# Designing a minibinder for CGI-121

The target is kinase binding protein CGI-121 from Thermoplasmata.

Target sequence: MIHVFGANGRVKDMERLISKLSDISSDRKVVIQVMDADMVYSKNHVISAVHHAIRAFRNGTNSTRRLSMEIMLYAAGERQIGNAIRKMGIKEDSERLVFVFVSSLPDIGEASGRLDDNEARRIIADLGFELDDGVIYGNKETLRKFGISDMEIRTVSKDKYEDLILEKVAMVDIIK

Starting binder: MEALEIIRRLLRLFDKHRGNPRIQRLLMKAAERVFDDFERNDPSEDGRRERVEAEILIRKFYDRRFKNKRR

Computed backbone of the complex, before any changes:
């Protein structure tokens, strides 16, 4: 089960937020990751990253000890965890966020718990954020911020811009 | 020495070299390498809390570097 939500709200204390998400994840056996919406093109961008991360864990080819970090790695199109966090991670002044919840995977213990849509929404609200999927709005500027060159962008039509990011997500496995 | 303590020491050194971006970049890269190794390997003595704390320290490097670029 994969839930992806956009949210508005200023990150006041990044350390506290990361710690709270870790505690919820441990208590509920649900994987939670948060990303800066500026670097997220679409829900499919995140969902693709989750699928790649799950496959890596199932195949024993995962680069990280935590599925949340593996998701970040693929979503960023990066081979090094630090680089992925620098690119996709929330910052102290972040105001537009993307949350992902991964649950109901009995073969992946950290994501073996159950979480429905309403529970996920309540977690975000209790953290102090306002749900708004409108923050997930990819465009050409999203591609540029993600690090896709103008030359690459010119090779595709507008309806294929998402595919450029999906390709970077897929290339993490090849470049490894 | 534990990965978490190494990263803490590197952050303190990073803060001492605010006037030297080249040294700060080298210290950040060193911290990134220690963190990547910590996240990839299974140090049986380290728990979930220690990995989360290391992640938080790495995020502090990036937040401080980001603020330095603004100024």
């Amino acid at each position: 089960m994969i839930h992806v939500f956009g949210a508005n709200g200023r990150v006041k204390d990044m350390e506290r937020l990361i710690s709270k998400l870790s505690d919820i994840s441990s208590d509920r056996k649900v994987v939670i990751q948060v990303m800066d919406a500026d670097m997220v093109y679409s829900k499919n961008h995140v969902i693709s990253a989750v699928h790649h991360a799950i496959r890596a864990f199932r195949n024993g080819t995962n680069s990280t000890r935590r599925l949340s970090m593996e998701i970040m790695l693929y979503a960023a199109g990066e081979r090094q965890i630090g680089n992925a966090i620098r690119k996709m991670g929330i910052k102290e002044d972040s105001e537009r966020l993307v949350f992902v919840f991964v649950s109901s995977l009995p073969d992946i213990g950290e994501a073996s718990g159950r979480l429905d849509d309403n529970e996920a929404r309540r977690i975000i609200a209790d953290l102090g954020f306002e749900l708004d999927d409108g923050v997930i709005y990819g465009n050409k500027e999203t591609l540029r911020k993600f690090g896709i060159s103008d030359m690459e962008i010119r090779t595709v039509s507008k309806d294929k811009y998402e595919d450029l990011i999906l390709e970077k997500v897929a290339m993490v496995d090849i470049i490894k | 020495m534990e990965a978490l303590e190494i990263i803490r020491r590197l952050l303190r050194l990073f803060d001492k070299h605010r006037g030297n971006p080249r040294i700060q970049r080298l210290l950040m890269k060193a911290a990134e390498r220690v963190f990547d190794d910590f996240e990839r390997n299974d140090p049986s003595e380290d728990g979930r809390r220690e990995r989360v704390e290391a992640e938080i320290l790495i995020r502090k490097f990036y937040d401080r570097r980001f603020k330095n670029k603004r100024r």

All structures and binding outcomes here are computed, and none has been tested experimentally.

## 1. R40N

The binder's Arg40, in helix 2, rests against target Ser63 and hydrogen-bonds to the backbone of target Arg79. Is predicted binding worse or better with R40N?

Worse, so the starting design remains the reference. The mutant has no reliable docked structure; asparagine may be too short to reach that backbone.

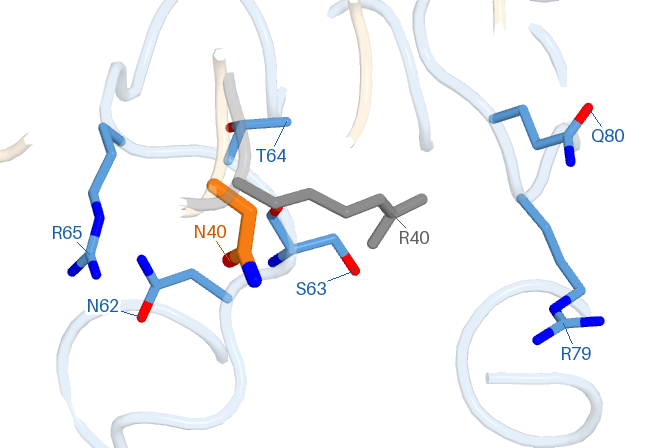
R40N near target Ser63 and Arg79, with the old side chain gray, the new one orange and target residues blue. Here and below, any dashes link polar atoms that lie close in one sampled model; only those that persist from model to model count as bonds in the text.

## 2. D36N

Asp36, also in binder helix 2, hydrogen-bonds to the backbone of target Ile81 and Gly82. Does D36N make a stronger or weaker predicted binder?

A weaker one, with no dependable binding position. Asparagine is about the same size, so this stretch of backbone probably favors aspartate's negative charge.

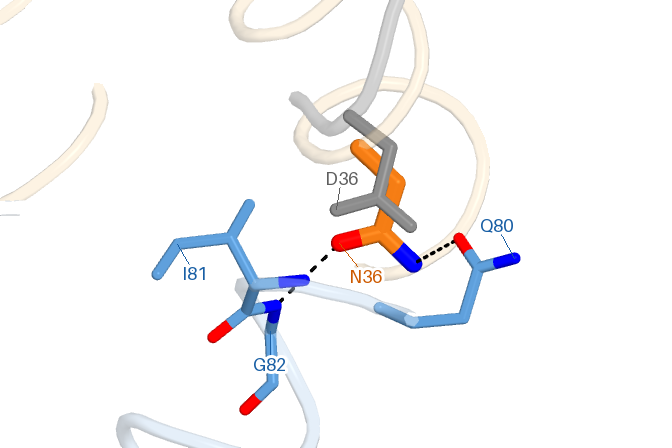
D36N beside target Gln80, Ile81 and Gly82.

## 3. E32Q+D46A+R51L+F66R

Binder Glu32 forms a salt bridge with target Arg86, and loop residue Asp46 has no steady partner. In binder helix 3, Arg51 sits near the like-charged target Arg66, and Phe66 touches target Lys91. Is E32Q+D46A+R51L+F66R a gain, a loss or neutral?

A predicted gain, and the new reference. Gln32 meets target Gly82 and hydrogen-bonds to Asn83, Ala46 makes a backbone hydrogen bond with target Arg65, and Leu51 lies against target Arg65 and Arg66. The binder's new Arg66 still touches Lys91. Less repulsion at position 51 may help, but no substitution is tested alone.

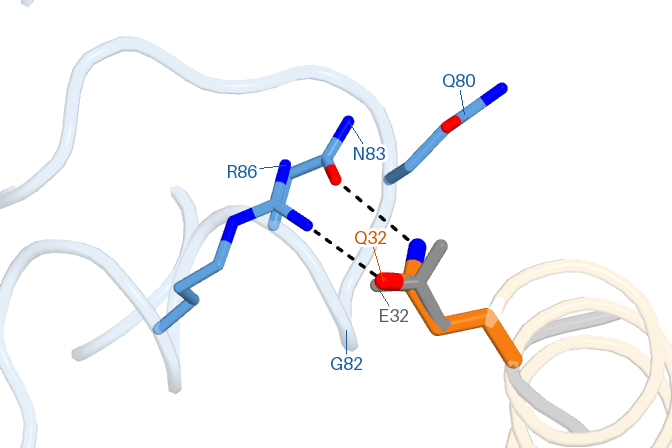
E32Q near target Gly82, Asn83 and Arg86.

## 4. R65E

The binder's own Arg65, in helix 3, has no lasting target contact. Is binding preserved, improved or reduced after R65E?

Improved, in the prediction, so the substitution joins the reference. Glu65 has no steady partner either, so contacts don't explain this. A negative charge may simply be more welcome near target Arg86.

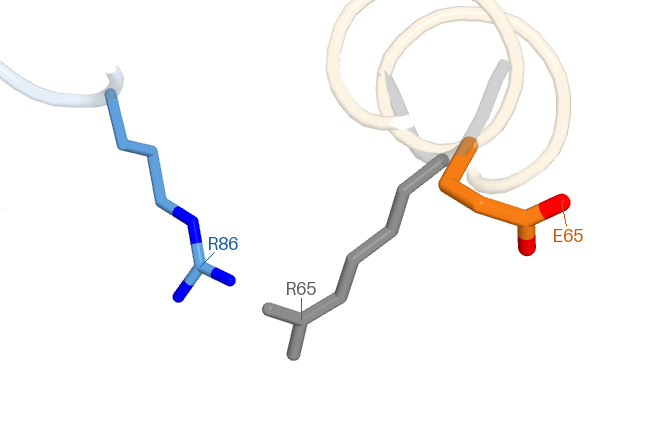
R65E with target Arg86.

## 5. R40L+R48H

Binder Arg40 now touches target Ile81 and still bonds to the Arg79 backbone, while Arg48 in helix 3 only grazes target Glu110. Should I prioritize R40L+R48H?

No, predicted binding falls. Leu40 rests on target Ser63, and His48 hydrogen-bonds to target Ser22. Leucine cannot supply the bond to Arg79, a plausible cost, though either substitution could be responsible.

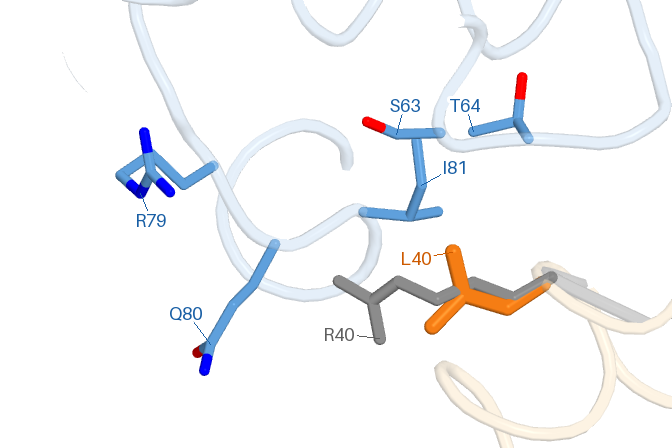
R40L near target Ser63, Arg79 and Ile81.

## 6. E55W

Glu55, in binder helix 3, pairs with target Arg66 and lies against target Met69. Before I order E55W, is it expected to hurt binding?

Yes, badly, and no convincing complex emerges. Tryptophan is bulky and uncharged, probably a poor match for a site that accommodates a slender, acidic side chain.

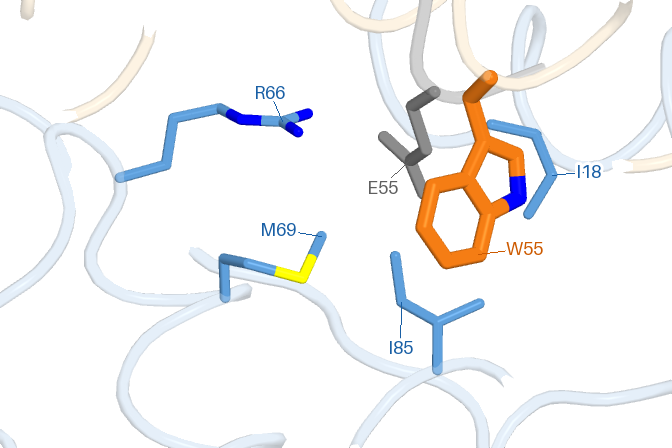
E55W laid onto the earlier design's pose, near target Arg66 and Met69.

## 7. E55V

A small side chain now replaces the same glutamate beside target Arg66 and Met69. Is binding better or worse with E55V?

Far worse by prediction, again without a trustworthy pose. Excess bulk cannot be the whole story: glutamate's reach, its charge or both seem to matter.

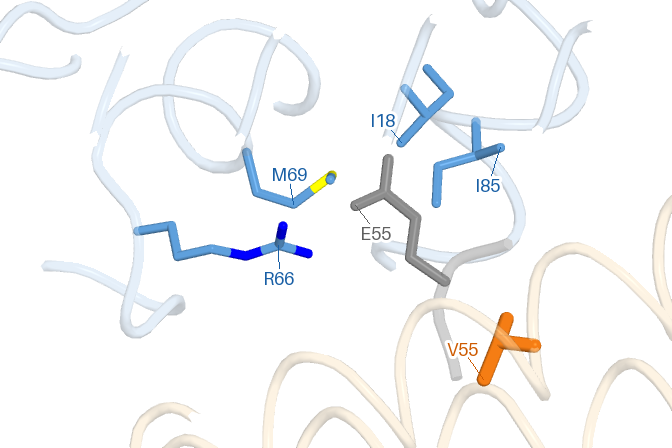
E55V laid onto the earlier design's pose, near target Ile18, Arg66 and Met69.

## 8. R40F

Back to binder Arg40 and its contacts with target Arg79 and Ile81. Is R40F stronger or weaker than the reference?

Weaker, the model says. Phe40 settles against target Ser63, and binder Asp63 gains a bond to the target's Glu92 backbone. All the replacements so far lack arginine's long, positively charged hydrogen-bond donor, which may be what counts.

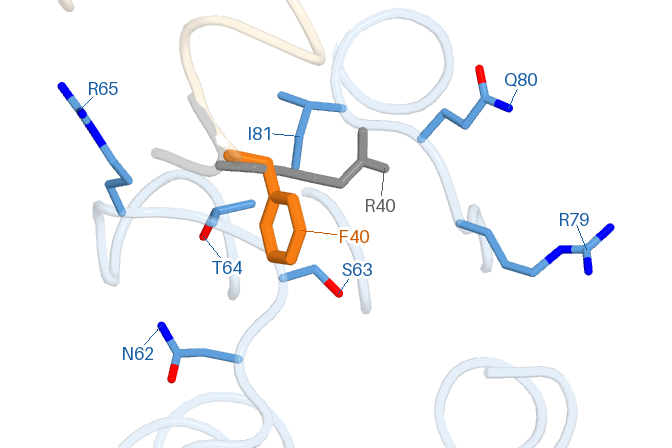
R40F near target Ser63, Arg79 and Ile81.

## 9. E39A+L51A+K60V+R66Q

Glu39, in binder helix 2, touches target Thr64, Met69 and Ile81, pairs with Arg66 and bonds backbone to backbone with Arg65. Binder Leu51 covers those target arginines, while binder Lys60 and Arg66 pair with target Glu15 and Asp93, respectively. Gain, loss or neutral for E39A+L51A+K60V+R66Q?

A predicted loss. Ala39 keeps only the backbone bond, and Ala51 hardly reaches the arginines. Val60 and Gln66 touch target Glu15 and Lys91 without salt bridges. The cost may be spread across these trimmed contacts.

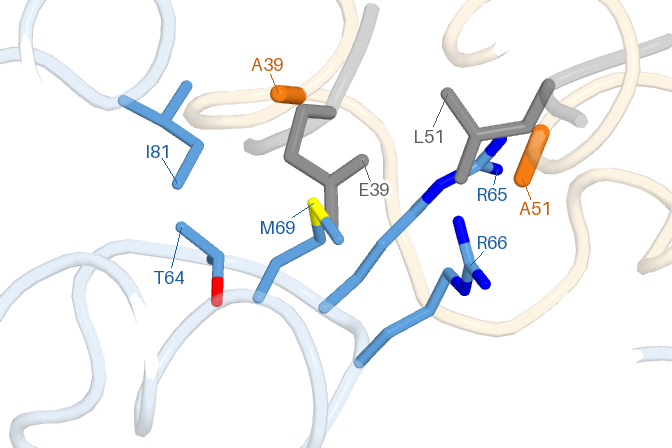
E39A and L51A near target Arg65, Arg66, Met69 and Ile81.

## 10. F38G+S44T+R49Q+R70D

Binder Phe38 and Ser44 just brush target Arg65, while binder Arg49 and Arg70 form salt bridges with target Asp23 and Asp93. Does F38G+S44T+R49Q+R70D preserve, improve or reduce binding?

It sharply reduces predicted binding. Both salt bridges vanish, Gly38 and Thr44 have no steady partners, and binder Leu51 leaves the target's arginines. Glycine may also weaken helix 2, but the effects cannot be separated.

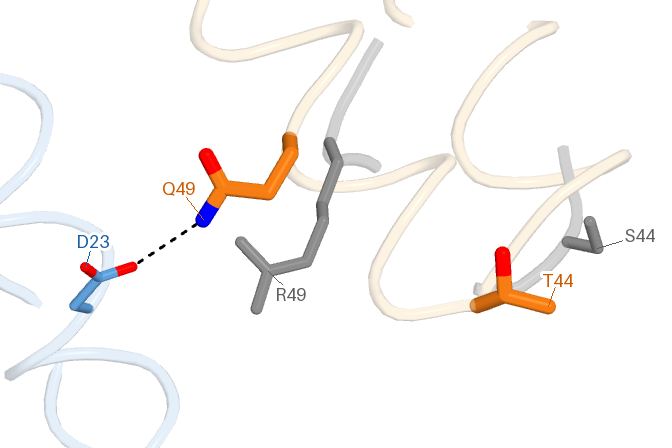
R49Q and S44T, with target Asp23.

## 11. E39L

Binder Glu39 pairs with target Arg66 while lying along Thr64, Met69 and Ile81. Does E39L deserve priority?

No, predicted binding drops steeply. Leu39 keeps target Met69, Ile81 and the backbone bond to Arg65, but target Arg66 loses its salt bridges to both binder positions 39 and 55. Leucine's branched shape may unsettle the neighborhood.

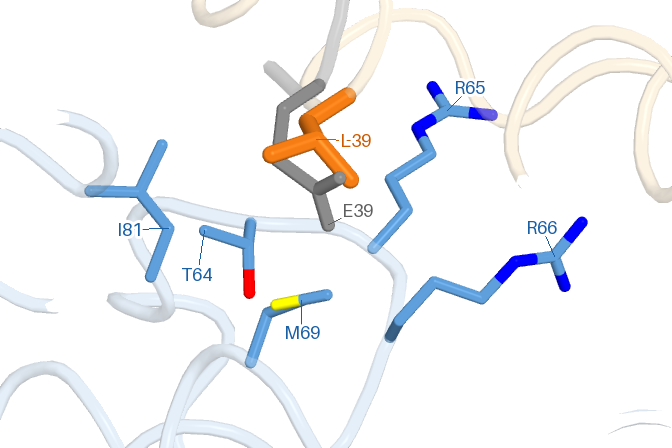
E39L among target Thr64, Arg66, Met69 and Ile81.

## 12. D42P

Asp42, in the loop after binder helix 2, makes only glancing contact with target Arg65. Would ordering D42P cost me any binding?

No, it is predicted to help, and it enters the reference. Pro42 nestles against target Arg65, and binder Phe35 gains contact with target Gly82. Proline may stiffen the loop in a useful shape.

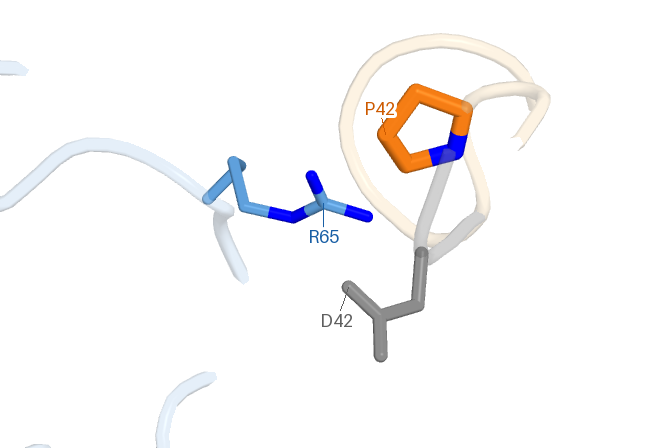
D42P beside target Arg65, with the old binder laid onto the new pose.

## 13. D36N+E39D+L51I+V52A

Binder Asp36 engages target Gln80 and Gly82, and Glu39 engages Arg66 and Ile81. Binder Leu51 lies on target Arg65 and Arg66, and Val52 on Ser22. Is binding worse or better with D36N+E39D+L51I+V52A?

Much worse in the model, which cannot place the binder reliably. The substitutions look conservative, but D36N already hurt alone, and shortening positions 39 and 52 may add to the damage.

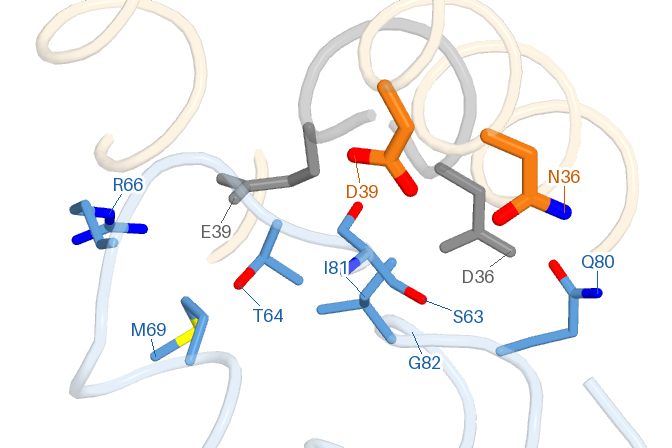
E39D and D36N laid onto the earlier design's pose, near target Arg66, Ile81 and Gly82.

## 14. R59S

Arg59, in binder helix 3, lies against target Met14, Ile18 and Ile85. Does R59S give a stronger binder or a weaker one?

A far weaker one by prediction, with no settled pose. Arginine's long carbon stem probably covers this hydrophobic patch in a way serine cannot.

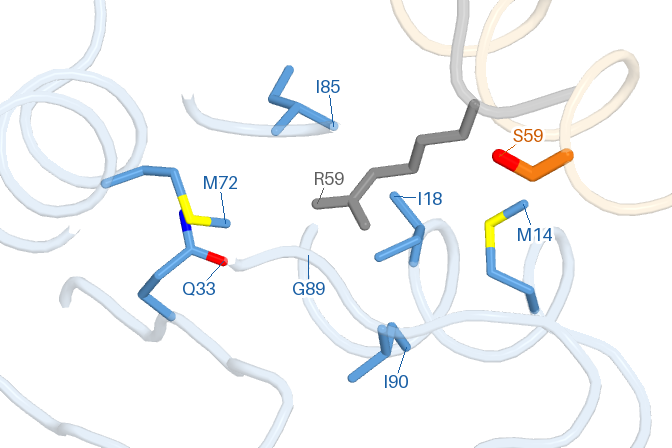
R59S laid onto the earlier design's pose, near target Met14, Ile18 and Ile85.

## 15. E39M+K67R

Binder Glu39 pairs with target Arg66 and touches Ile81, while Lys67 in helix 3 pairs with target Glu92. Is E39M+K67R a gain, a loss or neutral?

A computed gain, and both substitutions carry forward. Met39 contacts target Met69 and Ile81, Arg67 keeps the salt bridge, and binder Pro42 and Pro43 gain backbone bonds with target Arg65. So position 39 can do without a charge. Unbranched methionine may fit where leucine did not, though K67R could share the credit.

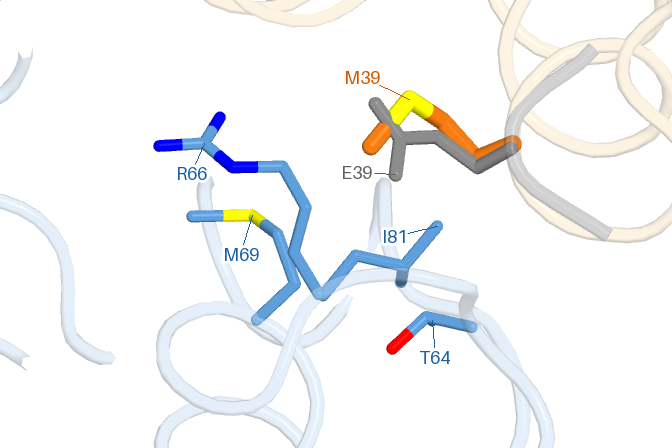
E39M near target Arg66, Met69 and Ile81.

## 16. E55V

In this reference, binder Glu55 touches target Met69 but no longer pairs with Arg66. Is binding now preserved, improved or reduced by E55V?

Greatly reduced, according to the prediction, and the docking is again uncertain. The salt bridge alone evidently doesn't explain glutamate's value; its length and better fit in a helix may contribute.

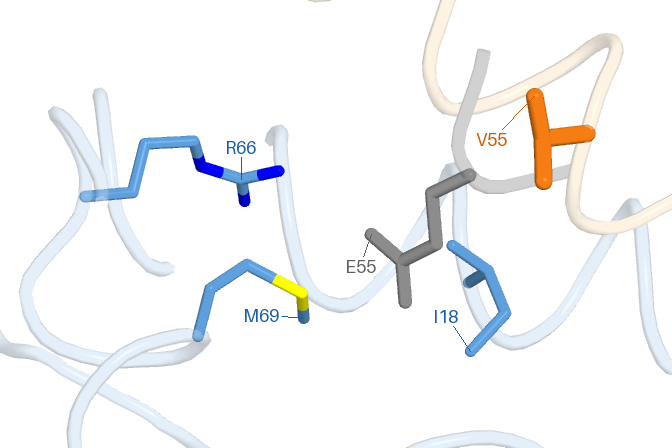
E55V laid onto the earlier design's pose, with target Ile18, Arg66 and Met69.

## 17. V52T+R59S

Binder Val52 lightly touches target Ile18 and Ser22, and Arg59 still covers Met14, Ile18 and Ile85. Should V52T+R59S be high on my list?

No, expected binding falls a long way. Neither new residue holds a steady contact, and binder Arg67 loses target Glu92. R59S was very costly alone and is the likely cause.

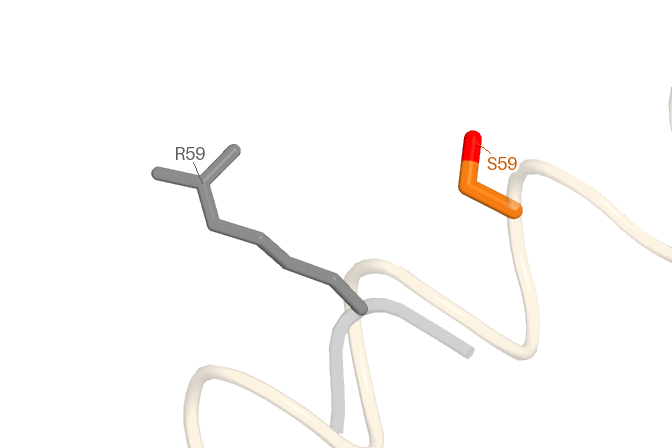
R59S with the old binder laid onto the new pose, and no target residue close enough to draw.

## 18. D36Y

Binder Asp36 hydrogen-bonds to the backbone of target Gly82. Before D36Y goes on the order sheet, does it hurt?

Yes, predicted binding suffers greatly. Tyr36 leans on target Gln80 without the backbone bond, and binder Gln32 loses target Gly82 and Asn83. As with asparagine, the site seems to miss a compact, charged acceptor.

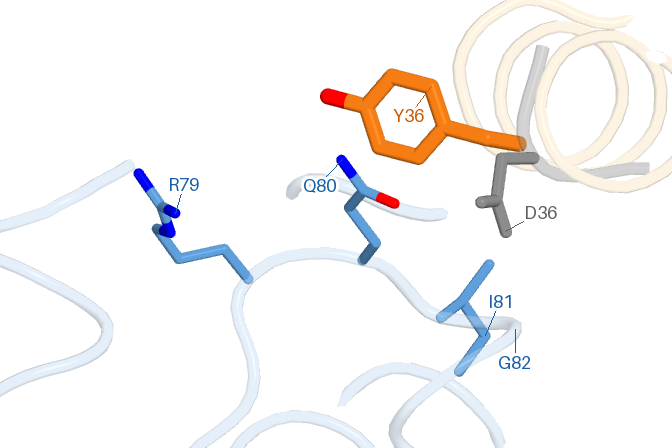
D36Y beside target Gln80, Ile81 and Gly82.

## What the predictions favor

The best design is mutant 15, carrying E32Q+E39M+D42P+D46A+R51L+R65E+F66R+K67R. Its interface is modelled with confidence, and its predicted binding is far better than the starting design's.

Final binder: MEALEIIRRLLRLFDKHRGNPRIQRLLMKAAQRVFDDFMRNPPSEAGRRELVEAEILIRKFYDRERRNKRR

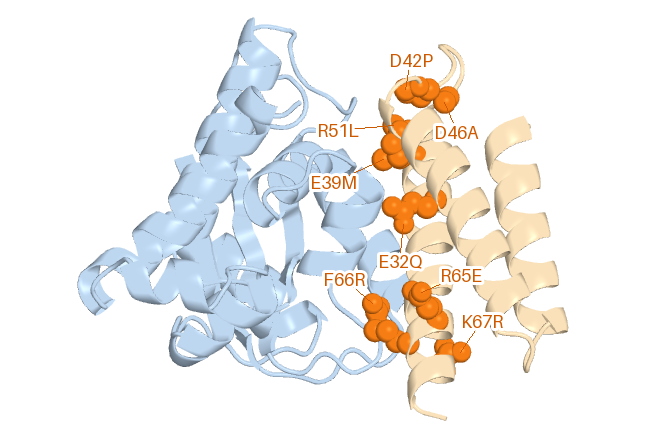
The final complex, with the target pale blue, the binder pale orange and side chains that differ from the start as orange spheres.

The predictions favor a binder that covers the target's hydrophobic surface: Phe35 and Tyr62 on target Ile85, methionine at 39 on target Met69 and Ile81, and a long Arg59 across target Met14, Ile18 and Ile85. They also favor aspartate at 36 for the target's Gly82 backbone, glutamate at 55 beside target Met69, and proline at 42 against target Arg65. Arginine fares best at 40, though it has no steady contact in the final model.

Around this core, charges complement each other. Binder Arg48, Lys60, Arg67 and Arg70 pair with target Asp23, Glu15, Glu92 and Asp93, respectively, and binder Glu65 ends up paired with target Arg86.

The changes to avoid, on these predictions, are shrinking position 59, putting valine or tryptophan at 55, using leucine at 39, replacing Asp36 with even a close relative, and stripping several outer salt bridges at once.